# Mutating a minibinder against an Erysipelotrichales recombinase

The target is a resolvase/invertase-type recombinase catalytic domain-containing protein from Erysipelotrichales.

Target sequence: MQKKIKILIYCRIGEQLSRNLLDYLVDQLKVSVIQNHMDIIGVIKKISTEKWLNSFEMRRLIISLVKKEITVIFVNYSSRISMFPATYDEFEMYCHVHDVLVSLFMI

Starting binder: SDYERRILKRFRRFAKRVLRNEKRELERSGDTDSPRRRFRRLIRRFEDRFFREIRKEGKSHPGNPREVANLFVSFIIMLVELRREFRRQLRERQ

In silico complex, binder last:
């Protein structure tokens, strides 16, 4: 019997006008996830003017994901490019060590 | 939908080819890279190709949000299965 996949969605967008499209896409993701017998445990939405996570905050996030048994963090593509510009590789490595898959989607 | 099926078909063909080549390279030369580094590299290669396929198809036939969501969920499932296989191989090497 396979473990149920638990997903956190992490989104960062630069424009208020694209927020409606993001909300609609997230709703469609929820539908598809349920149809495939998976769970979305949380959705984190950021706007581009909010501070980036430092290394300490990043590590606390990963610990929180592990405690919630989240095995996938689903990140929009533009967040990958702008998110943690000097530390994205470190974030991804820490996720892999803890068996958390980082996956990208486009907006 | 045909949009989803065409993209997934092309990507699966690419992924199968890449996985065959990885197996051949491992058998031929022995591997000096860490297994985690190989896995991370493979994920990034799959992501780059998947986005390329989506962008190419979107120029002539853009997907609606439902199709896009289904497509990315399908991709997550494929990556989770790849991670499971990677973990299995890691245990066998112990």

Nothing here is measured in the lab: every structure and every outcome is a computed prediction.

## Round 1: F72N

The predicted binding call for F72N is no change. Phe72, on the binder's third helix, lies against target Phe74, Phe105 and Met106. Asparagine keeps the Phe105 contact and hydrogen-bonds to the Met106 backbone, which may compensate for the lost ring. The starting design remains the baseline.

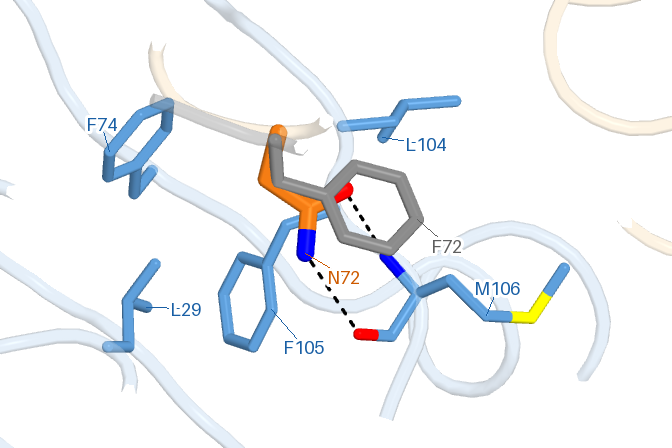
F72N, with the old side chain in gray, the new one in orange, and target residues including Phe74, Phe105 and Met106 in blue. Throughout, dashed lines are the polar contacts of just the one model drawn; some don't hold up in repeat predictions, and the text doesn't count them.

## Round 2: I54N

Carrying I54N, the binder is predicted to interact far more weakly than the baseline, and the mutation is dropped. Ile54, on the binder's second helix, only grazes target Met106, and the variant cannot be placed reliably, so contacts do not explain the loss. Perhaps a short, polar residue with low helix propensity unsettles the binder itself.

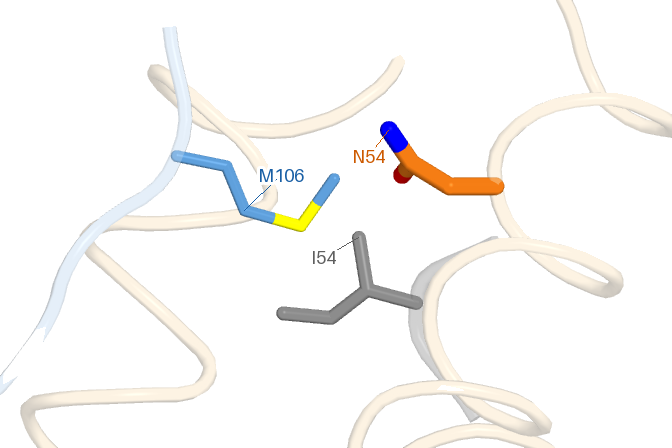
I54N near target Met106, with the variant superposed on the earlier pose.

## Round 3: R40S and V73F

Together, R40S and V73F greatly weaken predicted binding. In the baseline, binder Arg40 forms a salt bridge with target Glu92, hydrogen-bonds to the Asp89 backbone and leans on Met93 and His96. Binder Val73 fits against target Ser32 and Asn36.

The variant has no trustworthy pose. Serine may be too short to reach its partners, or phenylalanine too bulky for the space between helices, but the effects cannot be separated. Neither is kept.

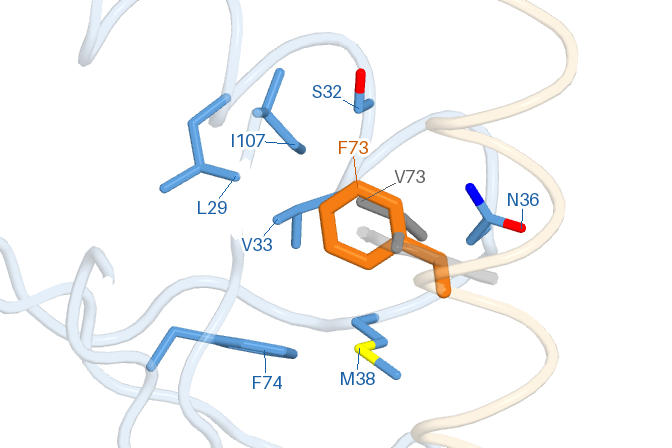
V73F among target residues including Ser32, Val33, Asn36 and Phe74.

## Round 4: I76M

Were the binder to take on I76M, the expected result would be better binding. Ile76, midway along its third helix, touches target Val72 and Phe74. Methionine retains these and extends to Ile7, Met38 and Ser103. A longer, unbranched side chain seems to reach further into this largely hydrophobic patch on the target's sheet. I76M enters the baseline.

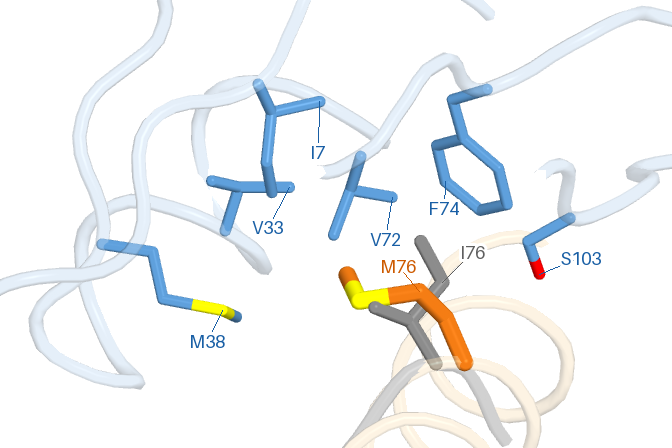
I76M with target Ile7, Met38, Val72, Phe74 and Ser103.

## Round 5: R84T

With R84T, the binder is essentially unchanged in predicted binding. Arg84, further along the same helix, only brushes target Gln2 and Ile5, and threonine makes no lasting contact. There is apparently little to lose at this edge, and the baseline keeps arginine.

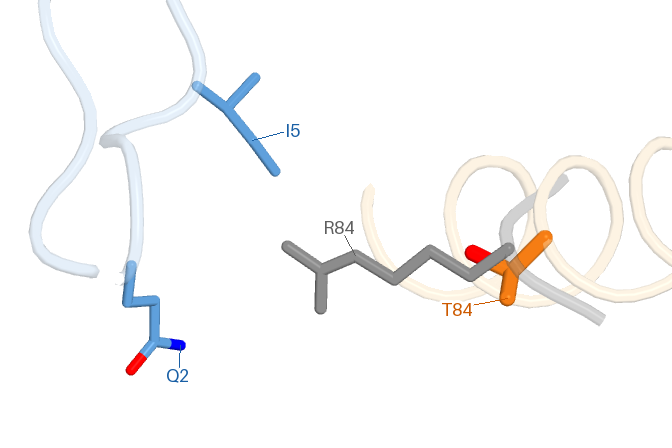
R84T near target Gln2 and Ile5.

## Round 6: R40L and F72N

For R40L with F72N, the computed binding call is a gain. Binder Leu40 gives up arginine's polar bonds to target Asp89 and Glu92 and rests against Glu92, Met93 and His96. A turn away, binder Arg36 gains contacts with target Met93, Val97 and the His96 backbone. Binder Asn72 again bonds to the backbone of target Met106.

Since F72N alone is neutral in round 1, leucine's nonpolar fit against the target helix is a plausible cause. However, the baseline has since changed and R40L is not tested alone, so the gain belongs to the pair. Both are carried forward.

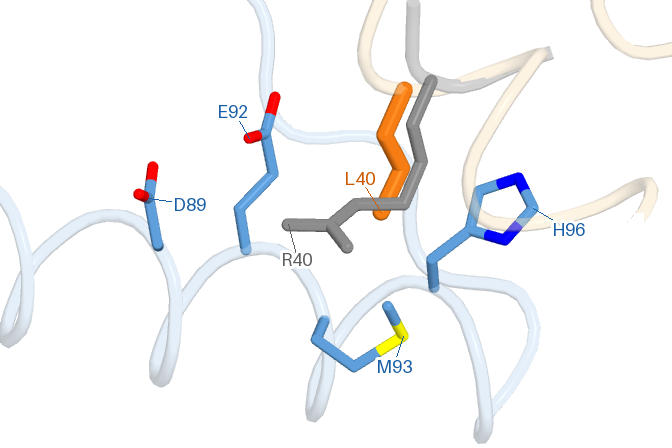
R40L facing target Asp89, Glu92, Met93 and His96.

## Round 7: F51I

Carrying F51I, the binder forms a modelled interaction that roughly matches the baseline's. Its Phe51, on the second helix, covers target Tyr77, Leu104, Phe105 and Met106. Isoleucine holds only Tyr77 and Met106, while binder Ile54 also settles against that methionine. A smaller hydrophobe appears sufficient, but Phe51 stays.

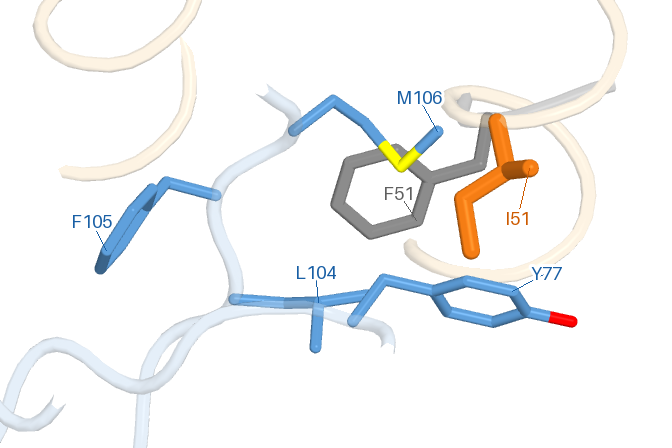
F51I beside target Tyr77, Leu104, Phe105 and Met106.

## Round 8: L40F and E47Y

Introducing L40F and E47Y weakens predicted binding. Binder Phe40 touches the same target residues as leucine, but neighbouring Arg36 loses its hold on target Val97 and the His96 backbone. Binder Tyr47 trades glutamate's salt bridge with target Arg80 for hydrogen bonds to Ser103 and the Leu104 backbone.

The added aromatic bulk may shift how the second helix sits, though either mutation could be responsible. Both are discarded.

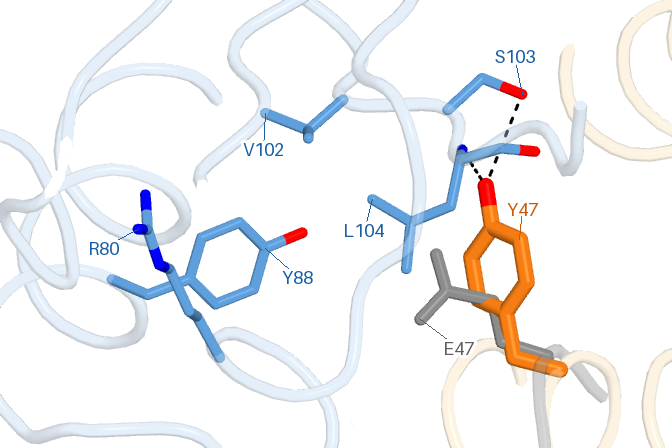
E47Y with target residues including Arg80, Ser103 and Leu104.

## Round 9: R44G and F51I

If the binder took on R44G and F51I, predicted binding would stay about the same. Binder Arg44 pairs with target Asp89 and Glu92 and lies along Tyr88, but also sits against the positively charged Arg80. Glycine loses all of this, so attraction and repulsion may be removed together. Binder Ile51 keeps phenylalanine's partners except target Phe105. Neither mutation is adopted.

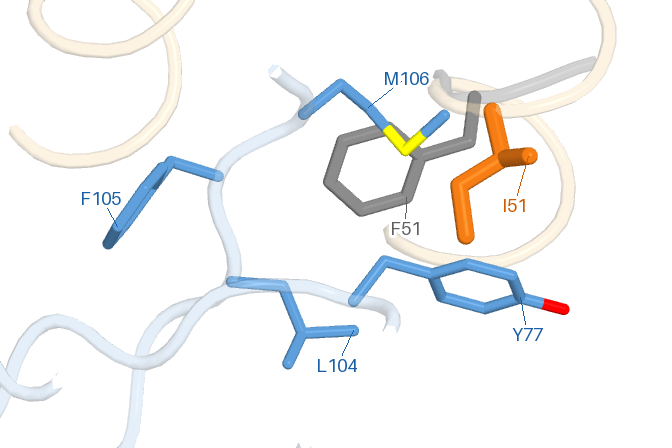
F51I in the double mutant, with target Tyr77, Leu104, Phe105 and Met106.

## Round 10: D33Y

Carrying D33Y, the binder is level with the baseline in computed binding. Position 33 lies in a binder loop, where neither aspartate nor tyrosine steadily touches the target, so the ring presumably has nothing to engage. Asp33 remains.

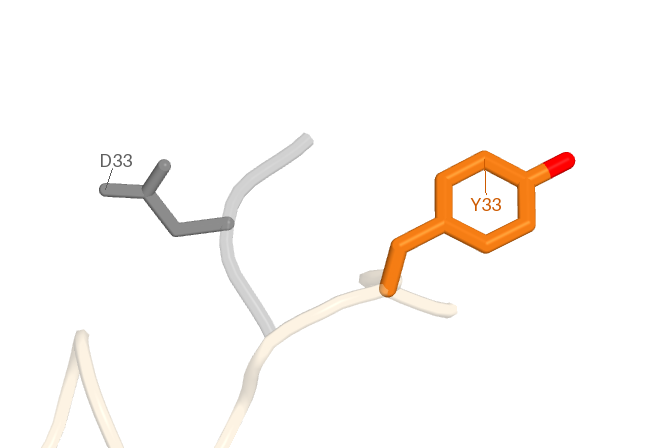
D33Y, with the old binder superposed on the new pose and no target residue close enough to draw.

## Round 11: R44S

The predicted call for R44S is no change in binding. Like glycine, serine gives up the salt bridges to target Asp89 and Glu92 along with the close approach to Arg80. This time the mutation stands alone, which strengthens the inference that binder Arg44 adds little overall despite looking well connected. The baseline stands.

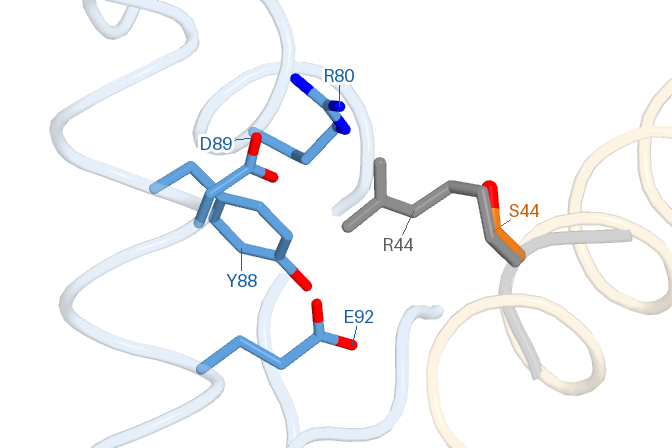
R44S opposite target Arg80, Tyr88, Asp89 and Glu92.

## Round 12: I54R

With I54R, the binder is expected to interact about as strongly as the baseline. Where isoleucine skims target Met106, arginine lies against it and hydrogen-bonds to its backbone.

Polarity alone therefore cannot account for round 2. Arginine's long aliphatic stem and preference for helices may preserve something that asparagine does not, although the baselines differ. Ile54 is retained.

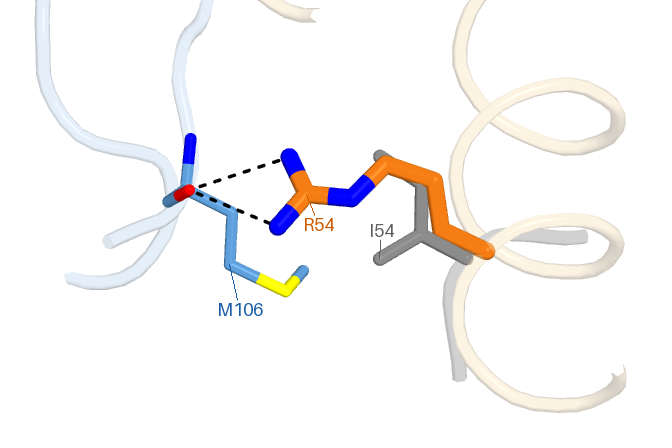
I54R next to target Met106.

## Round 13: D48E

D48E leaves predicted binding much as it is. Asp48, on the binder's second helix, forms a salt bridge with target Arg80, whereas the longer glutamate finds no stable partner. The bridge seems dispensable, possibly because binder Glu47 pairs with the same arginine. The mutation is not kept.

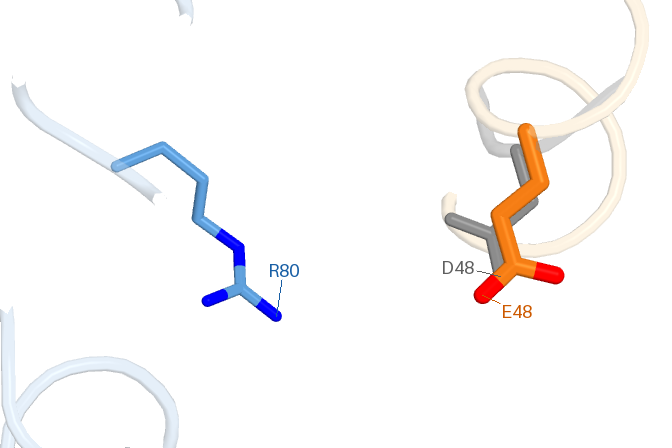
D48E near target Arg80.

## Round 14: R83D

Were the binder to adopt R83D, modelled binding would improve. Arg83, late in its third helix, hydrogen-bonds to the backbone of target Asp99. Aspartate instead bonds to target His96 and touches Leu101. Binder Arg87, a turn along, now also engages both the side chain and backbone of that histidine.

Reversing the charge may help position Arg87 while giving the histidine a short hydrogen-bonding partner. R83D joins the baseline.

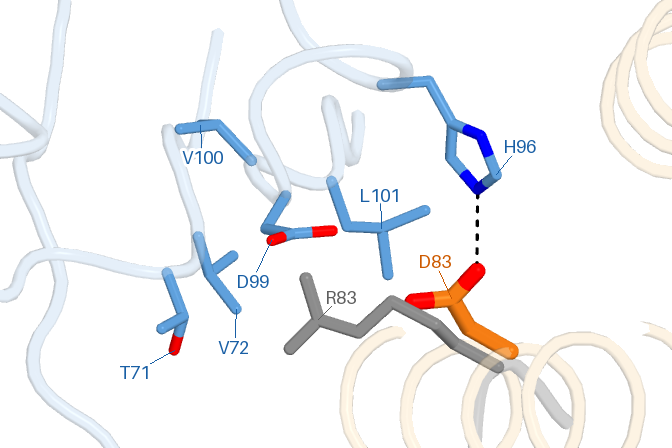
R83D with target residues including His96, Asp99 and Leu101.

## Round 15: E47Q

Relative to the baseline, the binder with E47Q is about unchanged in predicted binding. Glutamine stays against target Leu104 but loses both the salt bridge to Arg80 and the like-charge encounter with Glu92. On this surface of mixed charge, those effects may cancel. The binder keeps Glu47.

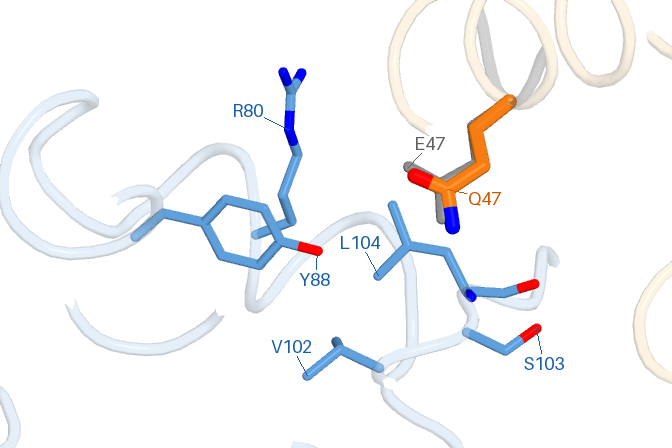
E47Q with target residues including Arg80, Tyr88 and Leu104.

## Round 16: N70S

For N70S, the computed binding call is no appreciable change. Asn70, on the binder's third helix, hydrogen-bonds to target Ser32, which the shorter serine scarcely reaches. That bond probably contributes little, perhaps because water can replace it. Asn70 stays.

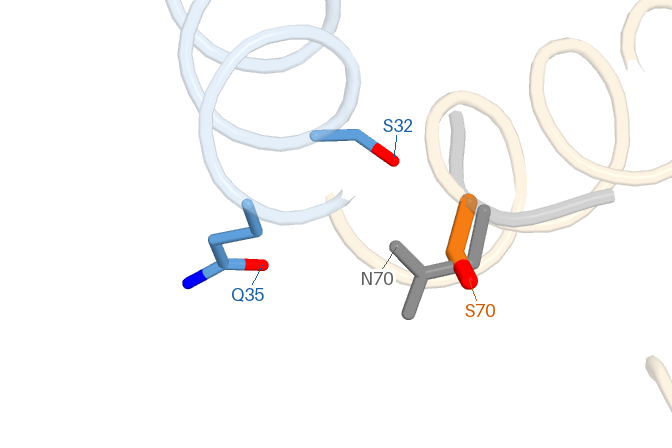
N70S beside target Ser32 and Gln35.

## The resulting design: R40L, F72N, I76M and R83D

The best design is the baseline set in round 14, and it is predicted to bind far better than the starting binder, with a confidently modelled interface.

Final binder: SDYERRILKRFRRFAKRVLRNEKRELERSGDTDSPRRRFLRLIRRFEDRFFREIRKEGKSHPGNPREVANLNVSFMIMLVELDREFRRQLRERQ

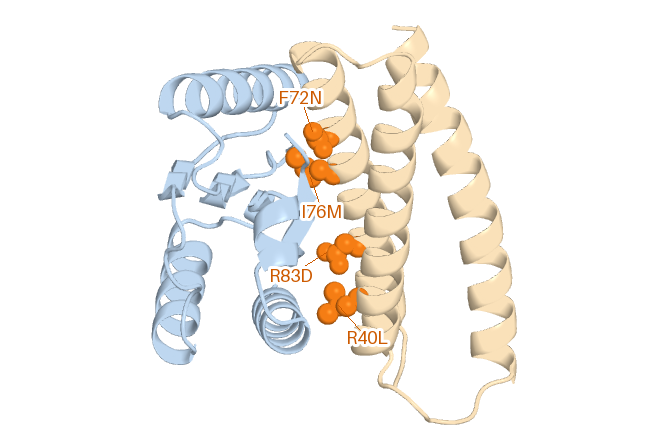
The final complex, with the target in pale blue, the binder in pale orange and the mutated side chains as orange spheres.

## What this target wants from a binder

The predictions favor a flexible hydrophobe, methionine, at binder position 76, reaching the patch around target Met38, Val72 and Phe74. They also favor surrounding target His96, with binder Arg36, Phe39 and Leu40 from one helix and Asp83 and Arg87 from the other. The evidence for Leu40 comes paired with Asn72, which bonds to the backbone of target Met106. Near that end of the target, binder position 51 accepts phenylalanine or isoleucine, and 54 accepts isoleucine or arginine.

The salt bridges from binder positions 44, 47 and 48 can each be lost individually at little predicted cost, and positions 33, 70 and 84 tolerate the mutations tried. The predictions argue against asparagine at 54, serine at 40 combined with phenylalanine at 73, and phenylalanine at 40 combined with tyrosine at 47.